# Editing a minibinder against a Hymenobacter STAS/SEC14 domain-containing protein

Target sequence: MAFSPQHTRLYFENAVGRLLEVAAPFNCAIVQYKPGKRNFEEMQAFLTHTRQLLVSRNWYKILNDQRDMTAFSEQERQWIAEHWLNASPKGTPLHHVAVLLSHDVFARLSMNLIINEARELGLVYRLFEEEASATAWLQQLR

Starting binder, 90 residues: SLSDYREIIEVYEDEDGNLAMRVTYKSEDDDSYIVIEAGKDGITITSNDAELLAEVLERILEIFGNRVKVEVYEDGDNITVILKFLNSGQ

This is the structural model for those sequences.
């Protein structure tokens, strides 16, 4: 039940990851982290492009594929909390994020804090071990 | 290295609906273990193996940095480290 490659288009890519778009009827951004240590400015660019995609398309569904992701640094975590989580404009759809859990326990721990902060802001984050379950959940959203 | 340990991961919601995680590593060769519990207010690490605890704590501090208050407790062979998250209003 993964999204079809024929309906998936690369929107942006750098050393941090790949940002893919899945057009109608799914209207979903796919965020795929690459392995390895990240450059902070490239991380900011990656997430800024993700926000730009979601805003330009008025989309709210995100498949956040963290399976190969290394743990967030303190600097990355602080930036995400201050600039990513708090950047949701008023009147836009509430983001729904399916997180494909990292294979690295420390990456899972670093994401746990971000998810709790996101939930305090009213954002919807759910955790999944398998891609099929994550995509099924996103496809059930209106 | 934790790759030589049996891993058990439990993800749950606490009484207030916050995401919490408990990760248990147990050695297959001796009685060495470590438990990492992450929740809304902090992280608790419990181990009977001081060298393993120090290694894990170093990795966790790289993630959470200087914005934690660290408390250390001993109970018999077990060492517990509690990392409490510091918010700007605290």
């Amino acid at each position: 039940m993964a999204f079809s490659p024929q309906h998936t288009r690369l929107y942006f890519e750098n050393a941090v990851g790949r940002l893919l778009e899945v057009a109608a009827p799914f209207n979903c951004a796919i965020v795929q982290y690459k392995p390895g240590k990240r450059n902070f400015e490239e991380m900011q660019a990656f997430l800024t492009h993700t926000r730009q995609l979601l805003v330009s398309r008025n989309w709210y569904k995100i498949l956040n594929d963290q399976r190969d992701m290394t743990a967030f640094s303190e600097q990355e975590r602080q930036w995400i909390a201050e600039h990513w989580l708090n950047a949701s404009p008023k009147g836009t759809p509430l983001h729904h994020v399916a997180v494909l859990l990292s294979h690295d326990v420390f990456a899972r721990l670093s994401m746990n804090l971000i998810i709790n902060e996101a939930r305090e802001l009213g954002l919807v984050y759910r955790l999944f071990e398998e891609e099929a379950s994550a995509t099924a959940w996103l496809q059930q959203l209106r | 290295s934790l790759s030589d340990y049996r891993e058990i991961i439990e993800v749950y919601e606490d009484e207030d609906g916050n995401l919490a995680m408990r990760v248990t590593y147990k050695s297959e060769d001796d009685d060495s273990y470590i438990v990492i519990e992450a929740g809304k207010d902090g992280i608790t690490i419990t181990s009977n193996d001081a060298e393993l605890l120090a290694e894990v704590l170093e990795r966790i501090l790289e993630i959470f940095g200087n914005r934690v208050k660290v408390e250390v407790y001993e109970d018999g062979d077990n060492i517990t480290v509690i990392l409490k998250f510091l918010n700007s209003g605290q």

The site is a mostly helical face of the target, where hydrophobic Val105, Phe106, Leu109 and Leu113 lie among polar Arg108, Asn112, Asn116 and Arg119. The binder meets it with a sheet and a helix, the helix reaching toward target Glu74 and Arg77.

All structures and binding effects here are computed, and none has been tested experimentally. Each design edits the template, the best binder so far, and is compared with it.

## 1. Leu2Arg/Arg59Trp

This pair is predicted to weaken binding sharply. In the template, binder Leu2 in a loop and Arg59 on the helix both lie against target Phe106. The variant cannot be placed reliably, so its contacts are unknown and neither edit can be singled out.

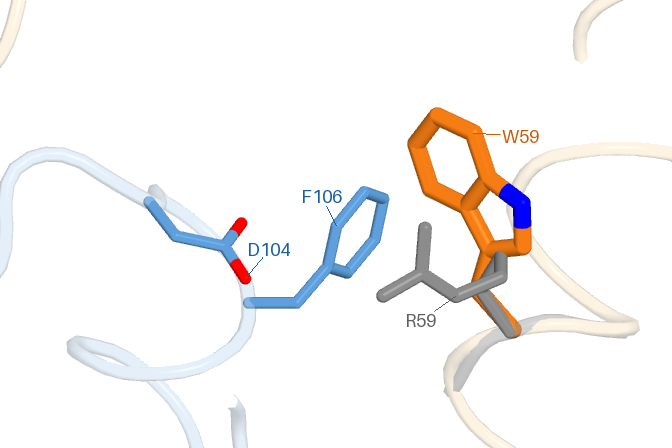
Arg59Trp, overlaid on the earlier pose near target Asp104 and Phe106, with the old side chain gray, the new one orange and target residues blue. Each close-up shows one of several predicted models, with close polar atoms joined by dashes; the text follows the consensus of the predictions, so the two can differ.

## 2. Ala38Leu/Phe64His

The modelled interaction gets weaker. On the binder's third strand, Leu38 makes fuller contact with target Leu109 and Asn112 than alanine does. On the helix, His64 keeps target Leu113 but loses Arg77. A smaller, more polar ring may suit this greasy patch less well, though the edits are not separated.

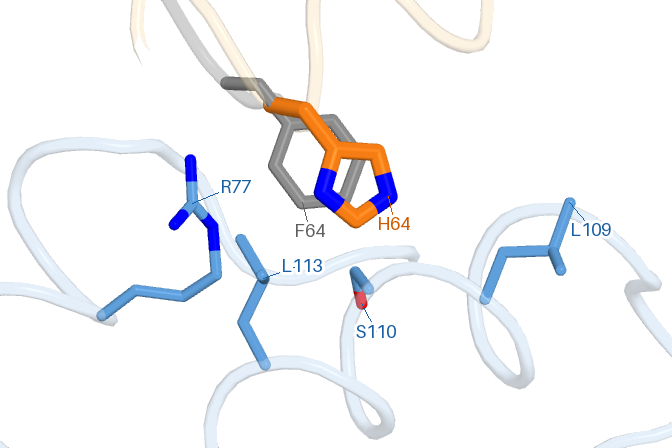
Phe64His with target Arg77, Leu109, Ser110 and Leu113.

## 3. Gly17Gln

Predicted binding is essentially unchanged. Binder residue 17, on the second strand, only grazes target Arg119 as either glycine or glutamine. The added amide finds no partner, and the template stays.

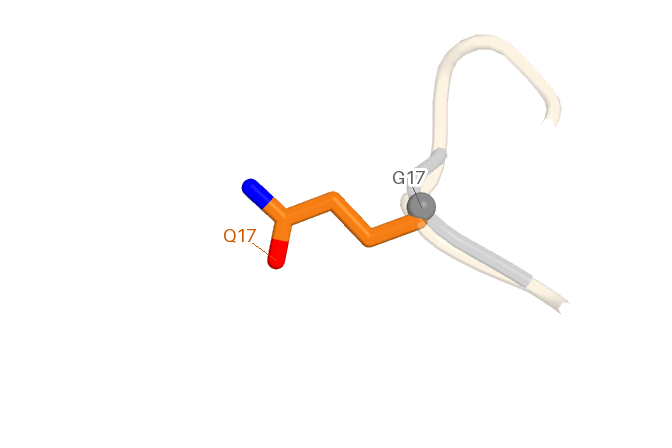
Gly17Gln, with no target residue near enough to draw.

## 4. Met21Gln

This edit is predicted to strengthen binding. Binder Met21, on the second strand, rests against target Arg108. Glutamine keeps that contact and adds a hydrogen bond to it. An amide of similar reach probably suits this polar neighborhood better than a thioether. The design becomes the template.

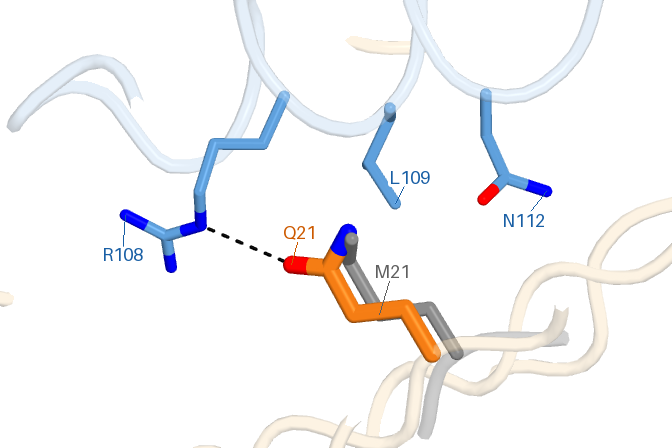
Met21Gln with target Arg108, Leu109 and Asn112.

## 5. Arg59Asn

The design performs about as well as the template in silico. Asparagine on the binder helix still touches target Phe106, suggesting that arginine's length and charge are dispensable here. The edit is not kept.

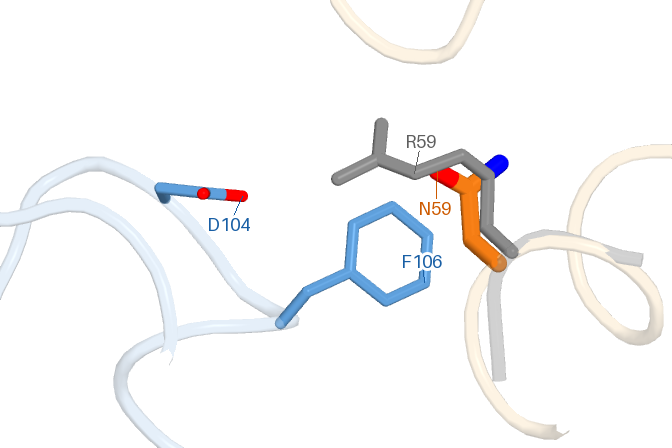
Arg59Asn with target Asp104 and Phe106.

## 6. Glu7Asp/Ala20Glu

The result is a large predicted loss. Binder Glu7, on the first strand, forms a salt bridge with target Arg108. Aspartate holds no stable contact, perhaps because it is one carbon shorter. On the second strand, Glu20 gives up alanine's faint touch on target Asn112, and binder Phe64 also loses target Leu109. Either edit could contribute.

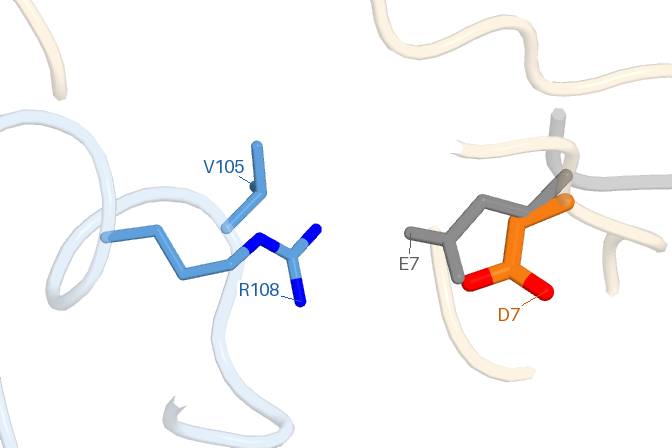
Glu7Asp with target Val105 and Arg108.

## 7. Arg67Tyr

The modelled interaction holds level. Binder Arg67, in the loop after the helix, lies against target Glu74 and forms a salt bridge with it. Tyrosine stays in contact and supplies a hydrogen bond instead, apparently an even trade. The template keeps arginine.

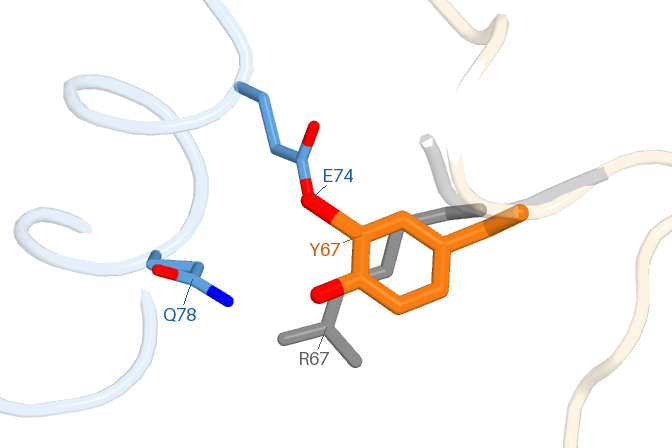
Arg67Tyr with target Glu74 and Gln78.

## 8. Glu7Ser

This design is a poorer predicted binder. Short, neutral serine loses the salt bridge to target Arg108, and a new hydrogen bond from binder Gln21 to target Asn112 does not make up for it. This single edit, alongside the aspartate in design 6, suggests that position 7 needs an acid long enough to reach the arginine.

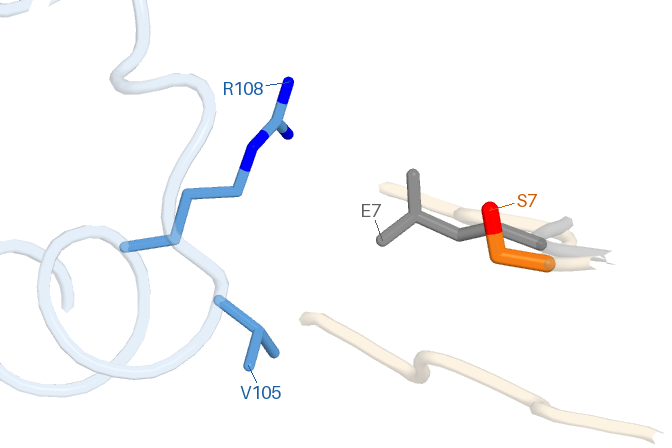
Glu7Ser with target Val105 and Arg108.

## 9. Ile9Leu/Ile63Val

The pair outperforms the template in silico. On the binder's first strand, Leu9 contacts target Arg108 as isoleucine does. On the helix, the smaller Val63 keeps target Ala71 and a backbone hydrogen bond to Arg77, while trading Phe106 for Ser110. The fit may be easier, but these modest shifts do not clearly explain the gain. Both edits carry forward.

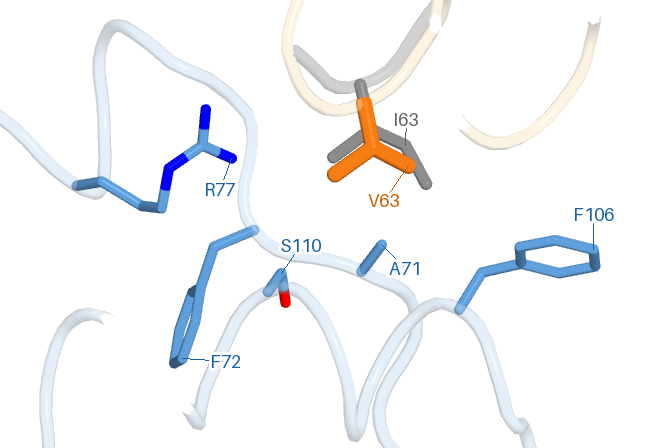
Ile63Val with target Ala71, Phe72, Arg77, Phe106 and Ser110.

## 10. Asn18Gln/Phe64Leu

Together these edits are predicted to weaken binding. Gln18, on the binder's second strand, makes closer contact with target Asn116. However, binder Phe64 spans target Arg77, Leu109, Ser110 and Leu113, whereas leucine merely brushes Glu74, Arg77 and Leu113.

Binder Val63 and Arg67 also lose packing against target Ala71 and Glu74, and a salt bridge from binder Lys40 to target Glu120 disappears. As in design 2, losing the broad phenyl ring is a plausible cause, though it is not isolated.

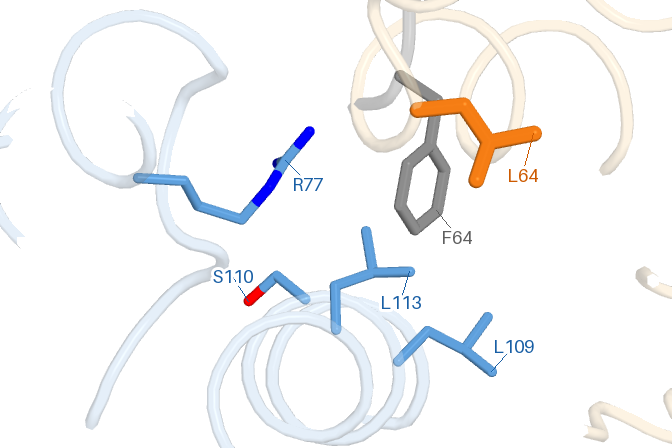
Phe64Leu with target Arg77, Leu109, Ser110 and Leu113.

## 11. Leu9Pro/Glu13Phe

The variant underperforms in silico. Both edits are on the binder's first strand. Pro9 loses leucine's contact with target Arg108 and only skims Glu129. Phe13 finds no lasting partner in place of glutamate's salt bridge to target Arg119. Either loss could matter, and proline may also disturb the strand.

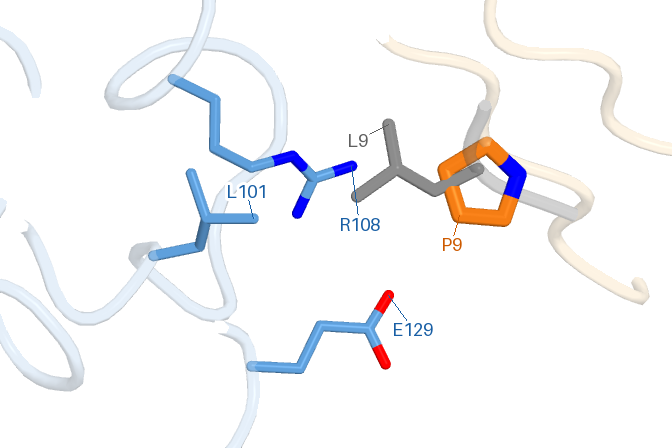
Leu9Pro with target Leu101, Arg108 and Glu129.

## 12. Leu19Ile/Val23Ser

The modelled interaction gets stronger. Both positions are on the binder's second strand. Ile19 loses leucine's contact with target Leu127, keeps Ile115, Arg119 and the backbone hydrogen bond to Asn116, and adds another to Asn112. Ser23 exchanges valine's hydrophobic contact with target Val105 for a hydrogen bond to Arg108.

Binder Leu9, Gln21 and Ile36 also gain packing against target Glu129, Asn112 and Val105, respectively. The sheet may be seating more closely, with the credit shared between the edits. This becomes the template.

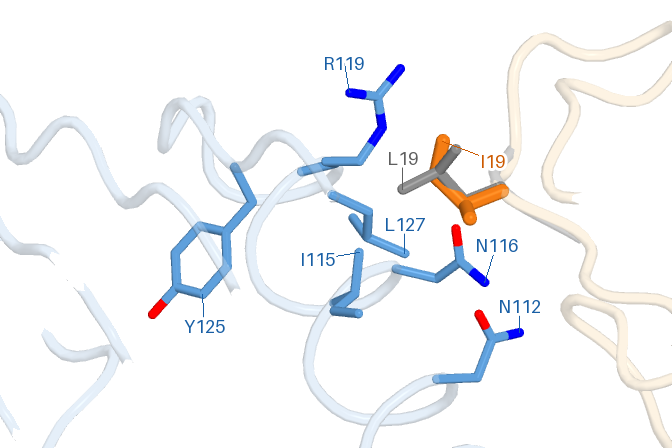
Leu19Ile with target Asn112, Ile115, Asn116, Arg119, Tyr125 and Leu127.

## 13. Ile19Val/Arg67Trp

There is no clear predicted gain or loss. Binder Val19 preserves isoleucine's contacts and also meets target Leu127. Trp67, like the earlier tyrosine, lies against target Glu74 and replaces the salt bridge with a hydrogen bond. Both look like equivalent swaps, and neither is kept.

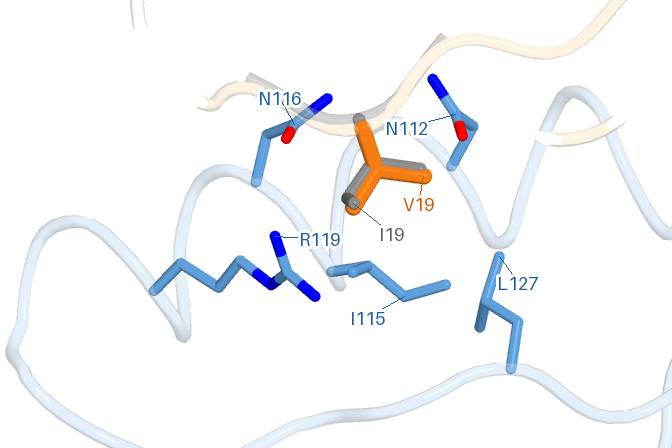
Ile19Val with target Asn112, Ile115, Asn116, Arg119 and Leu127.

## 14. Ile19Pro

Predicted binding stays about the same. Proline, which has no backbone NH, loses the hydrogen bonds to target Asn112 and Asn116 and contacts Leu127 in place of Ile115 and Arg119. Binder Gly17 and Gln21 lose their hydrogen bonds to target Arg119 and Asn112.

Meanwhile, binder Glu13 moves its salt bridge from target Arg119 to Arg126, and binder Val11 gains target Leu101 and Glu129. These new contacts may offset the losses. The template is unchanged.

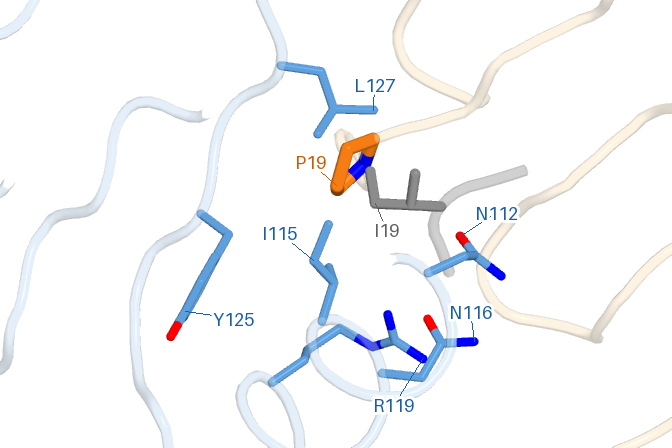
Ile19Pro with target Asn112, Ile115, Asn116, Arg119, Tyr125 and Leu127.

## 15. Gln21Trp/Arg59His

This is a much poorer predicted binder. Like glutamine, binder Trp21 hydrogen-bonds to target Asn112, and it also spreads over Val105, Arg108 and Leu109. His59 still touches target Phe106.

Despite some added packing elsewhere, binder Leu2 loses target Phe106, and binder Glu13 and Gly17 lose their links to target Arg119. The bulky indole may push the sheet out of place, although histidine could share responsibility.

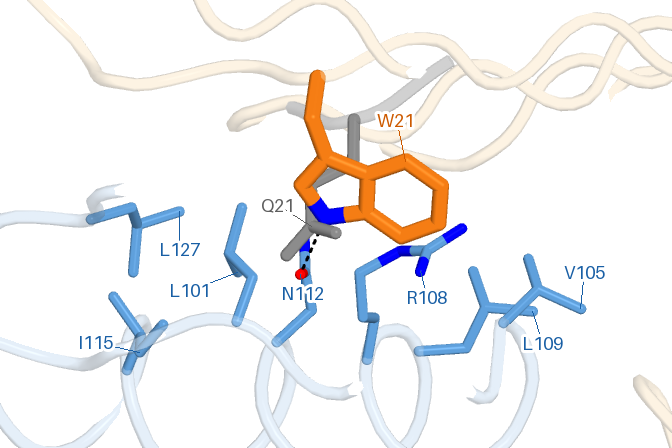
Gln21Trp with target Leu101, Val105, Arg108, Leu109, Asn112, Ile115 and Leu127.

## 16. Ala20His/Ser23Leu

The pair brings a predicted loss. Binder His20, like alanine, scarcely reaches target Asn112. Leu23 rests on target Val105 and Arg108 but cannot make serine's hydrogen bond.

Binder Gln21 and Ala38 gain contacts, while Leu2, Leu9 and Ile36 lose theirs with target Phe106, Arg108 and Val105, respectively. With design 12, this suggests a preference for a small polar residue at 23, though both results involve a second edit.

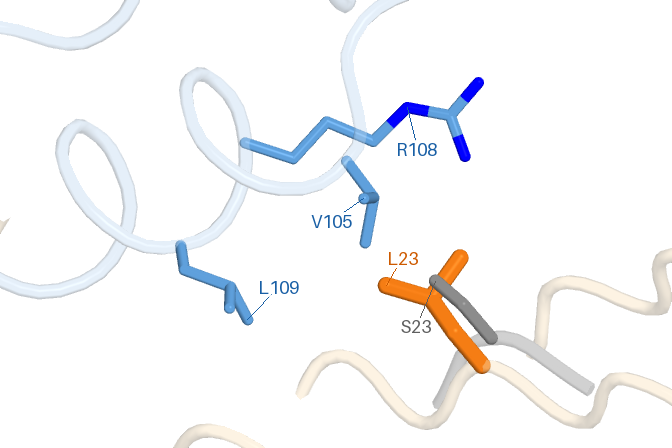
Ser23Leu with target Val105, Arg108 and Leu109.

## 17. Gln21Trp/Ala38Asp

The modelled interaction gets weaker. Binder Trp21 covers target Leu101, Val105, Arg108 and Leu109, and Asp38 takes over hydrogen bonding to target Asn112. The pose shifts, bringing binder Arg67 near the like-charged target Arg77.

Binder Ile19 and Val63 gain packing, but Val11 loses target Leu127, and Glu13 and Gly17 again lose target Arg119. That repeated loss points toward tryptophan's bulk without proving it responsible.

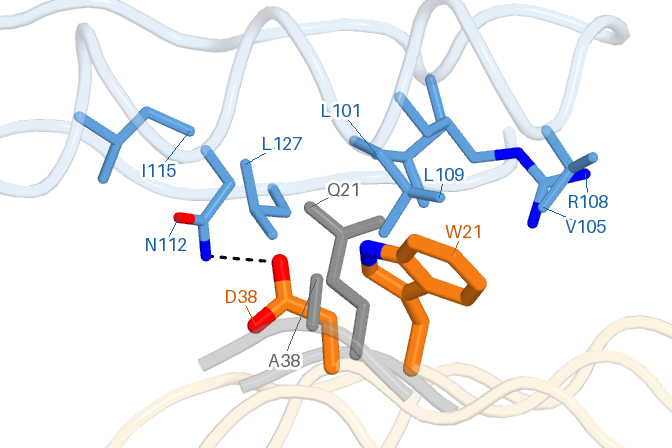
Gln21Trp/Ala38Asp with target Leu101, Val105, Arg108, Leu109, Asn112, Ile115 and Leu127.

## The final design

Design 12 is the best overall, carrying Ile9Leu/Leu19Ile/Met21Gln/Val23Ser/Ile63Val. It is a far better predicted binder than the start, with a confidently modelled interface.

Final sequence: SLSDYREILEVYEDEDGNIAQRSTYKSEDDDSYIVIEAGKDGITITSNDAELLAEVLERILEVFGNRVKVEVYEDGDNITVILKFLNSGQ

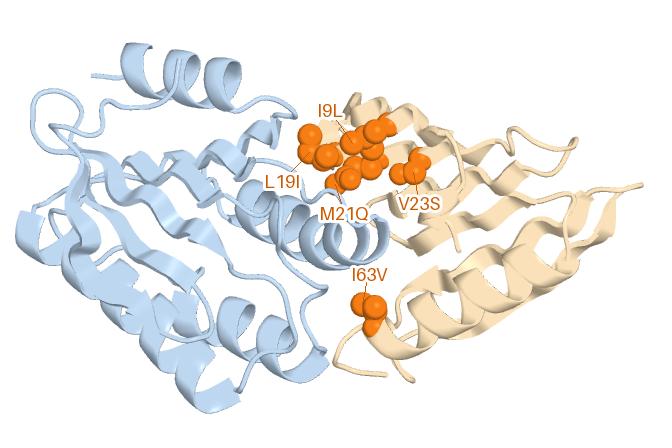
The final complex, with the target pale blue, the binder pale orange and side chains changed from the start as orange spheres.

## What this target wants

The predictions favor a hydrophobic center. Binder Leu2, Val56 and Ile60 surround target Phe106; Tyr25, Ile36 and Ile43 cover target Val105 and Leu109; and Phe64 and Phe85 meet target Leu113. Most of these positions are unedited, but both designs replacing Phe64 fare worse.

On the sheet, the predictions favor polar partners of suitable length: binder Glu7 and Ser23 for target Arg108, and Gln21 for target Asn112 or Arg108. The single edits at 7 and 21 give the clearest evidence. Binder Glu13 pairs with target Arg119, while Leu9, Ile19 and Val63 supply moderate nonpolar bulk. Positions 17, 19 and 67 tolerate some variety, and 59 accepts asparagine.

The predictions argue against shortening Glu7. With less certainty, because the edits come in pairs, they also disfavor shrinking Phe64, proline at 9, large residues at 21 or 23, and changing Leu2 and Arg59 together.